# Substitutions in a nanobody against the toxin RelE

This site on RelE, an addiction module toxin from Enterobacterales, posed a mixed chemical problem. A helix carrying both positive and negative charges lay beside strand valines and loops with exposed backbone, so a binder had to cover nonpolar surface while finding partners for the polar groups around it. All structures and outcomes described here were computed, not measured.

Target sequence: MPELEWKRKADKQLSQIPEPYRSMIRDRIRELRNWPDVEHLVIEKLTDDKEQRRKLVVGNYRVLWKIVKGQPVVIEILEVLRRTSKTYSKR

Starting nanobody, numbered sequentially rather than by an antibody scheme: QLQLVESGGGLVQAGGSMRLSCAASRNIGFDTVGWHRQAPGKQRELVAKIEFDNTEYADSVKGRFTISRDNTKNTVYLQMNSLKVEDTAVYYCAAYDFKNRKYYWGQGTQVTVSS

Predicted complex (target, then binder):
Amino acid sequence: MPELEWKRKADKQLSQIPEPYRSMIRDRIRELRNWPDVEHLVIEKLTDDKEQRRKLVVGNYRVLWKIVKGQPVVIEILEVLRRTSKTYSKR
Amino acid sequence: QLQLVESGGGLVQAGGSMRLSCAASRNIGFDTVGWHRQAPGKQRELVAKIEFDNTEYADSVKGRFTISRDNTKNTVYLQMNSLKVEDTAVYYCAAYDFKNRKYYWGQGTQVTVSS
Repeated sequence: MPELEWKRKADKQLSQIPEPYRSMIRDRIRELRNWPDVEHLVIEKLTDDKEQRRKLVVGNYRVLWKIVKGQPVVIEILEVLRRTSKTYSKR
Repeated sequence: QLQLVESGGGLVQAGGSMRLSCAASRNIGFDTVGWHRQAPGKQRELVAKIEFDNTEYADSVKGRFTISRDNTKNTVYLQMNSLKVEDTAVYYCAAYDFKNRKYYWGQGTQVTVSS
């Protein structure tokens, strides 16, 4: 079972998010411990990312994370950001 | 407990369209809700899922199927267009409850696509 490691930046960003979204994000991040059995999560890979980072999608929020190989395997929680350009894509 | 009830299945000719409904016994706006299907002799597979406004689809149905919801009715839909014989299966609605960390499943509805 992977261990979760929170970067200081991600901790700070999450703490600034109001409820109920903070708890919802935290609950979904916890589910990453079930990797790779995470069909109930919405996860996007970053295109051309050499760090092989992934985004966990939670409503309008994105959690940037990655897998660090090792014993035990570690999942690093890097950032928690609100999407700033959701559906307004330019035509 | 969360109860899910599917409806809308039946017989349809290839190339046709059909809409499935999944009615929930409580607000499921914060759950991940998905449609799964199981054809005879095959493993159950995820077809589409929705979490808030974010959707994902199996490659085999992209561009043909659309998942959506109406939170005022606690209902999730699967619009199936350009149906193929290969889409024949029992379709199940499922919701993942993040607080209880478990899936709840409906009873399934049969979709049969005839050539």

In the starting model, the nanobody's CDR1 loop met target M24, R28 and H40. CDR2 reached from target R28 to E39, L41, V42 and the stretch from V57 to G59. CDR3 gathered around target E31 and H40, and framework L46 rested against target E39.

1. D53W, in CDR2, ranked far worse than the starting design and was dropped. The aspartate had made no stable contact with the target, yet with tryptophan the nanobody could not be placed reliably. The large ring may have crowded the interface or disturbed the loop between binder F52 and N54, both of which touched the target, but no lost contact explained the result.

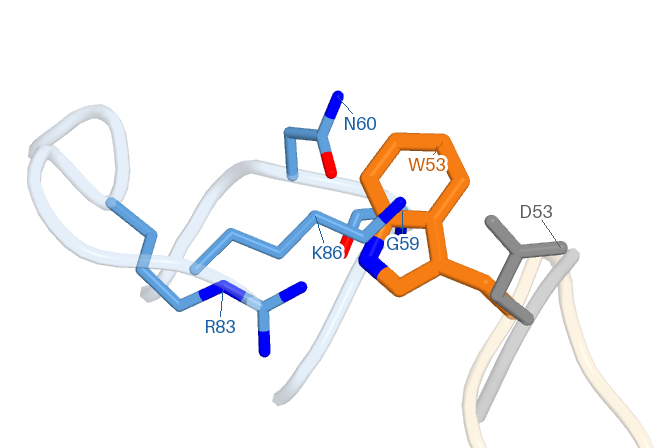
D53W laid onto the earlier design's pose, with the old side chain in gray, the new one in orange and target G59, N60, R83 and K86 in blue. The close-ups each come from a single predicted structure, whose polar contacts are dashed; the discussion ignores those that don't recur across predictions.

2. E56A, also in CDR2, gave higher predicted affinity and became the best design so far. The glutamate had lain against target V42, whereas alanine made no lasting contact, and binder E51 gained packing against target V58. A carboxylate is a poor neighbor for valine, so removing it may have spared the cost of stripping water from a charge.

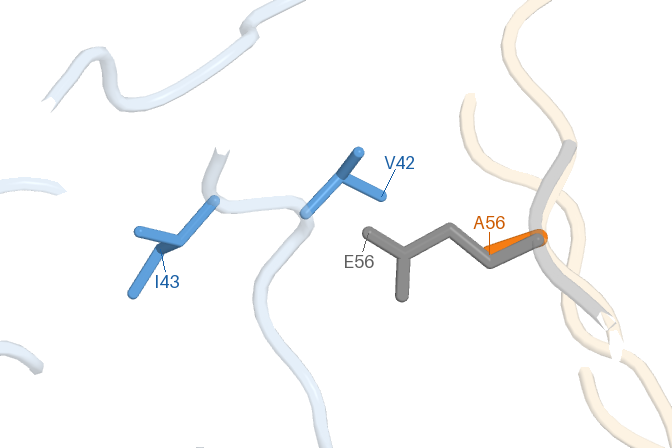
E56A beside target V42 and I43.

3. G29A, made in CDR1 with E56A now in place, left the ranking about the same and was not kept. Neither glycine nor alanine engaged the target consistently. The loop apparently had room for a methyl group but nothing to gain from it.

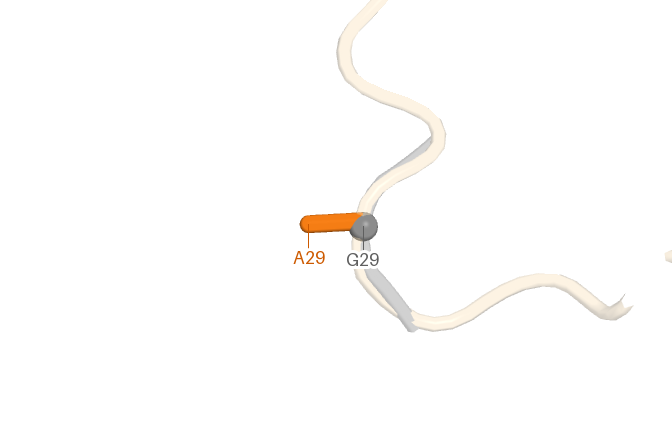
G29A, with no target residue near enough to be drawn.

4. With T32Y in CDR1, predicted affinity was far lower. Threonine had both packed against target H40 and hydrogen-bonded to its backbone, and tyrosine kept only the packing. Binder F30 also lost its contacts with target M24 and R28, while binder E51 shifted its packing from target V58 to R28. Tyrosine's hydroxyl probably sat too far out to replace threonine's, and its ring may have displaced neighboring residues.

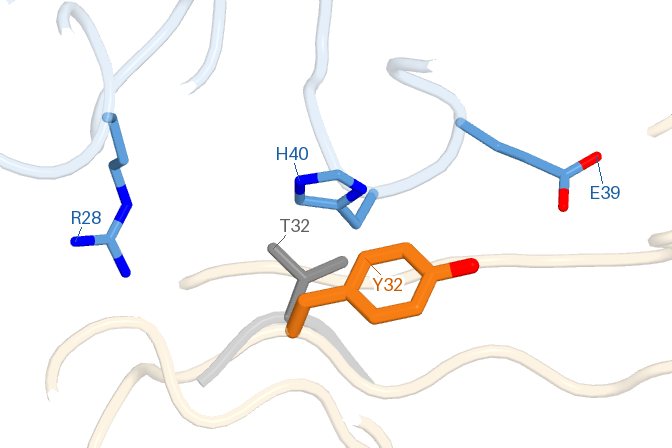
T32Y with target R28, E39 and H40.

5. The CDR3 substitution F98V ranked far worse than the best design so far. Phenylalanine had lain against target R28, E31, H40 and L41, spanning the helix and the adjoining loop, and the valine variant had no dependable binding mode. Being nonpolar was evidently not enough here, and the reach and flat face of the ring likely mattered.

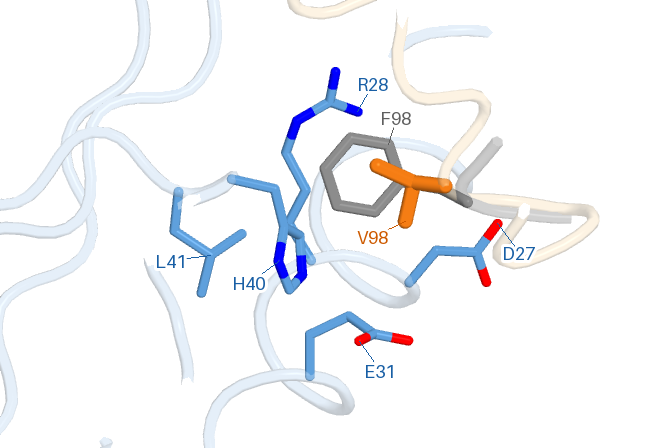
F98V among target D27, R28, E31, H40 and L41.

6. N54R, in CDR2, lowered predicted affinity sharply. Asparagine had touched target V57 and hydrogen-bonded to the backbone of target G59. Arginine still touched V57, but gave up that bond and brought its positive charge near target R62 and R83. Binder E51 also lost its contacts with target V58 and G59. Repulsion and lost hydrogen bonding probably outweighed the new packing of binder E51 against target V42 and binder F52 against target R28.

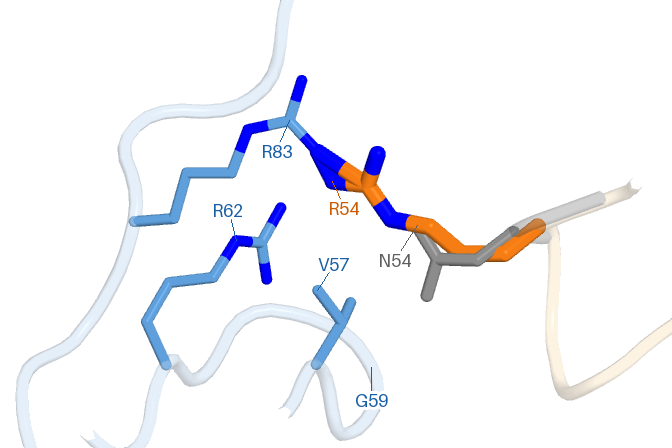
N54R with target V57, G59, R62 and R83.

7. F30E, in CDR1, made little difference to the ranking and was not carried forward. Like phenylalanine, glutamate leaned on target M24 and kept the backbone hydrogen bond to target R28. A bond made through the main chain needs no particular side chain, which may be why so large a chemical change was tolerated.

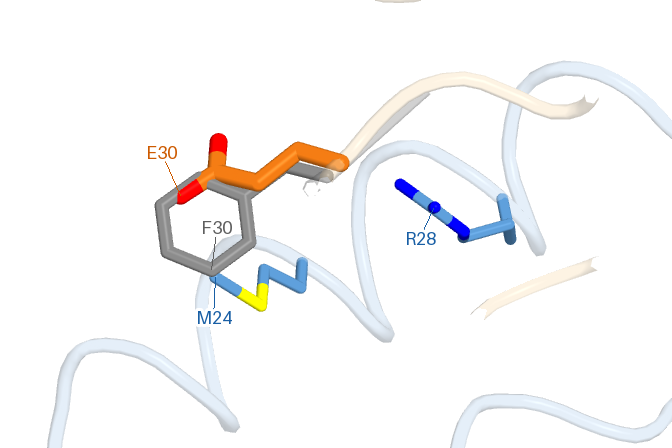
F30E next to target M24 and R28.

8. The T32I variant ranked far worse. Isoleucine packed against target H40 and L41, and further packing appeared between binder E51 and target R28 and between binder Y103 and target H40. However, threonine's hydrogen bond to the H40 backbone was gone. Tyrosine had lost the same bond, suggesting that a well-placed hydroxyl was worth more here than extra nonpolar contact.

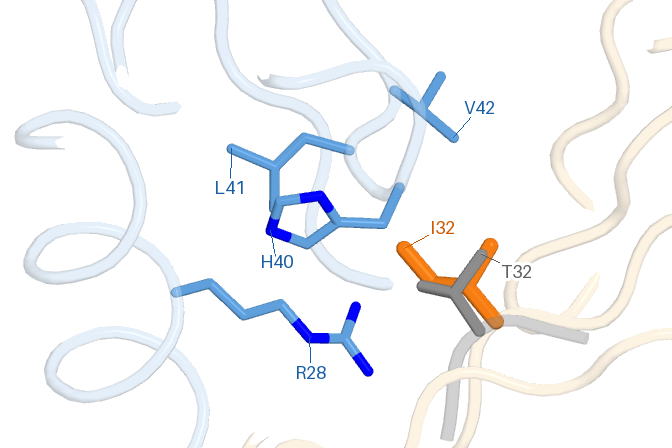
T32I with target R28, H40, L41 and V42.

9. Predicted affinity was essentially unchanged by D31Y in CDR1, and the aspartate was retained. It had only grazed target R28, and tyrosine found no stable partner. Binder R101 came near the like charge of target R33, with no evident net cost. An aromatic ring seemed to offer little at this peripheral position.

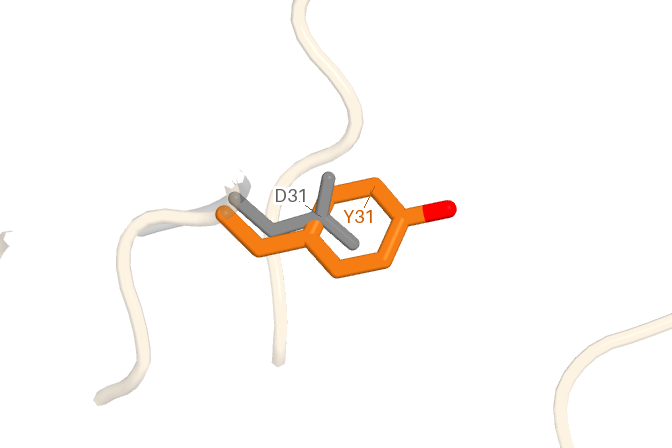
D31Y, with no target residue within drawing distance.

10. E51F, in CDR2, gave much lower predicted affinity. Glutamate had formed a salt bridge with target R28, touched target V58 and hydrogen-bonded to the backbone of target G59. Phenylalanine offered only packing, against target M24, R28 and V58. The likely cost was covering the target's arginine while taking away its countercharge.

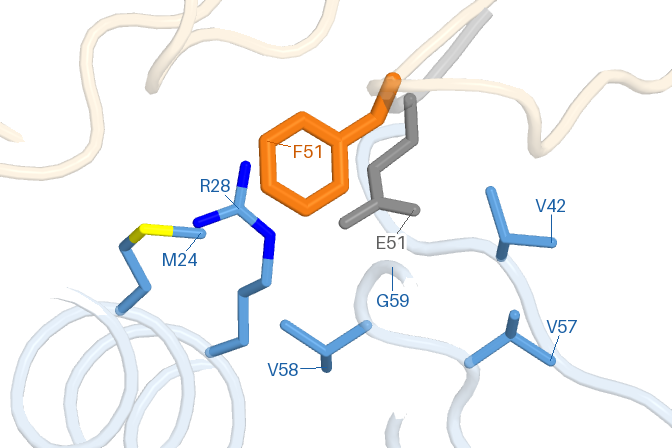
E51F among target M24, R28, V42, V57, V58 and G59.

11. Y96N, in CDR3, ranked far worse than the best design so far. Tyrosine had hydrogen-bonded to target E31 while resting against target E31 and H40, and without it the model gave no trustworthy arrangement of the complex. Asparagine can also donate a hydrogen bond, but it was presumably too short to reach the glutamate or fill the space left by the ring.

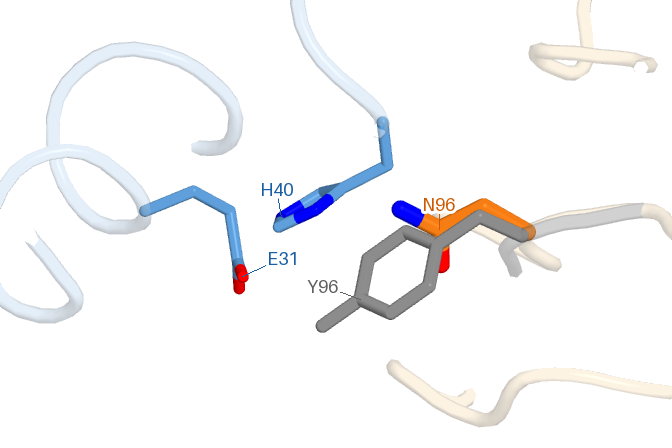
Y96N laid onto the earlier design's pose, with target E31 and H40.

12. K99Y, also in CDR3, lowered predicted affinity and was set aside. Neither lysine nor tyrosine made a persistent contact with the target, so the contacts did not explain the loss. An indirect effect on the loop carrying binder F98 was one possibility.

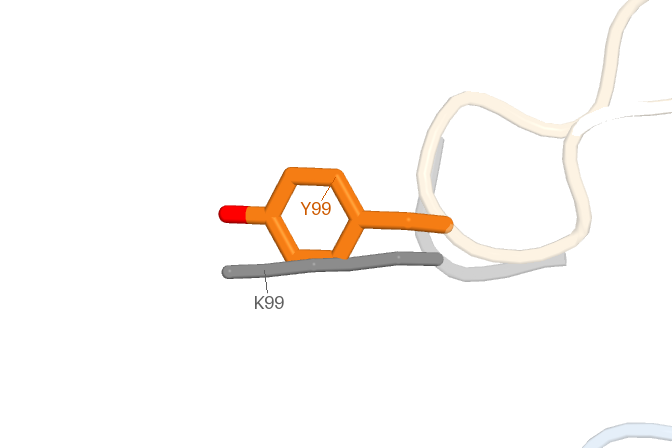
K99Y, with no target residue close enough to show.

13. The CDR3 variant R101Q ranked about level with the best design so far and was not adopted. Arginine had formed a salt bridge with target E31 but also sat near the positive charge of target R30. Glutamine replaced both interactions with a hydrogen bond to E31. The weaker attraction and the relief from repulsion may have roughly cancelled.

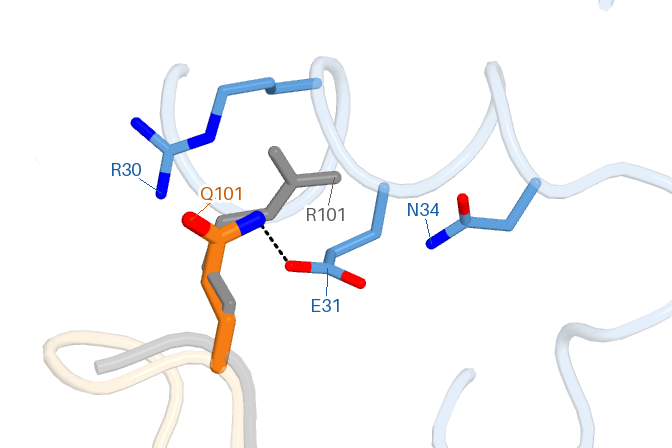
R101Q with target R30, E31 and N34.

14. E51D ranked better, joining E56A in a new best design so far. Aspartate kept the salt bridge with target R28 while giving up glutamate's contacts with target V58 and the G59 backbone. Around it, binder F52 gained packing against target R28, and binder N54 against target V42 and G59. Taken with E51F, this suggested that the negative charge was the important feature, and that a shorter acid let CDR2 settle closer.

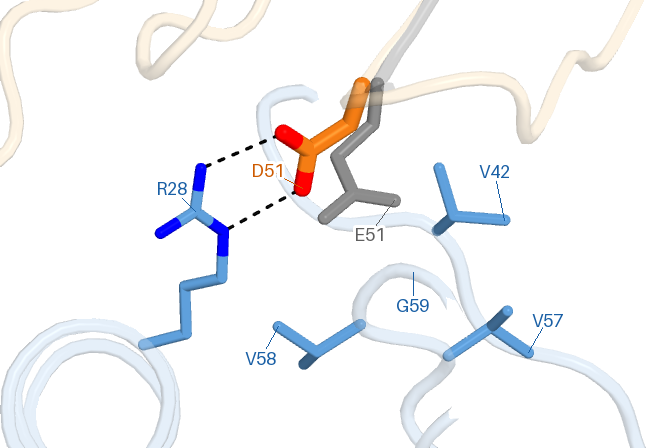
E51D with target R28, V42, V57, V58 and G59.

15. Adding K49S to that design, in CDR2, made predicted affinity far lower. Lysine had lain along target V42 and hydrogen-bonded to the backbone of target E39 and L41, whereas serine held no steady contact. Lysine's hydrocarbon stem suits a valine and its amino tip suits backbone carbonyls, and serine was probably too short to do either job.

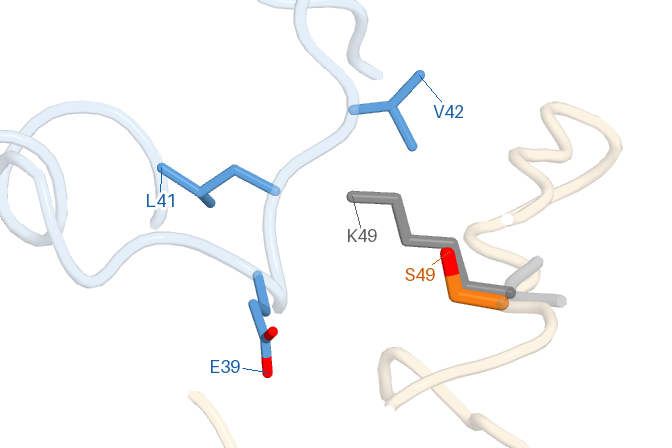
K49S with target E39, L41 and V42.

16. F30L, in CDR1, left predicted affinity about where it was, so phenylalanine stayed. Leucine preserved both the packing against target M24 and the backbone hydrogen bond to target R28. Aromatic, acidic and aliphatic residues had now behaved alike here, implying that the placement of the backbone mattered more than the side chain.

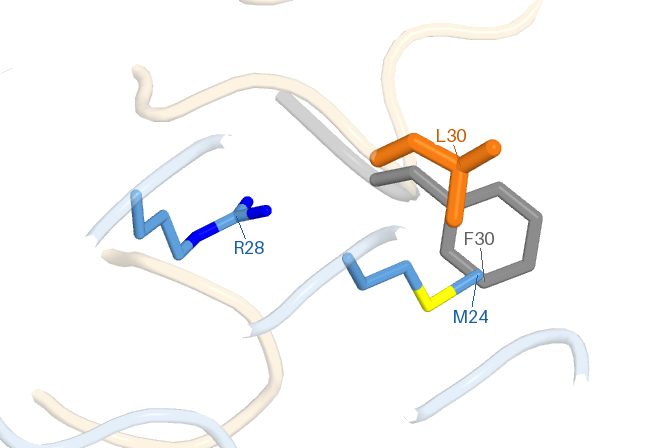
F30L beside target M24 and R28.

The best design overall carried E51D and E56A. It ranked far better than the starting nanobody, and its interface was predicted with confidence.

Final sequence: QLQLVESGGGLVQAGGSMRLSCAASRNIGFDTVGWHRQAPGKQRELVAKIDFDNTAYADSVKGRFTISRDNTKNTVYLQMNSLKVEDTAVYYCAAYDFKNRKYYWGQGTQVTVSS

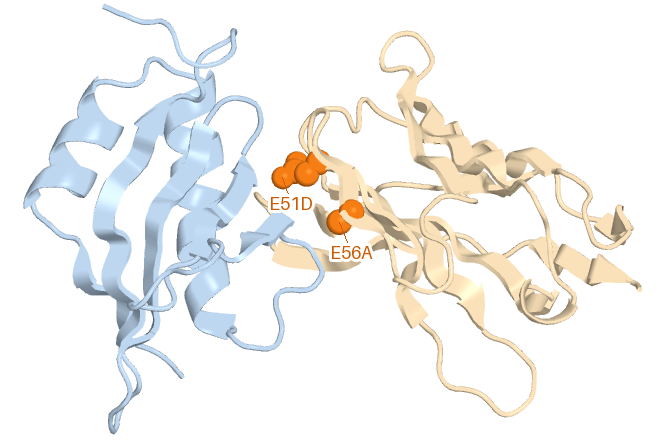
The whole final complex, with the target in pale blue, the binder in pale orange and the side chains changed by E51D and E56A as orange spheres.

The predictions favored a binder that paired this target's exposed backbone with polar side chains of suitable length: threonine at binder position 32 for target H40, lysine at 49 for target E39 and L41, and asparagine at 54 for target G59. They also favored aromatic rings between the target's helix and loop, with binder Y96 and F98 covering target E31 and H40. Target R28 was best met by an acid at binder position 51, preferably aspartate, and alanine was preferred to glutamate at binder position 56, near target V42. Binder F52 and L46 supplied further packing, although neither was varied.

Binder positions 29, 30, 31 and 101 accepted the substitutions tried without benefit, while 53 and 99 were sensitive despite lacking stable contacts. The predictions argued against trading the polar groups at binder positions 32 and 51 for bulk, shortening the side chains at 49, 96 or 98, and placing a positive charge near target R62 and R83.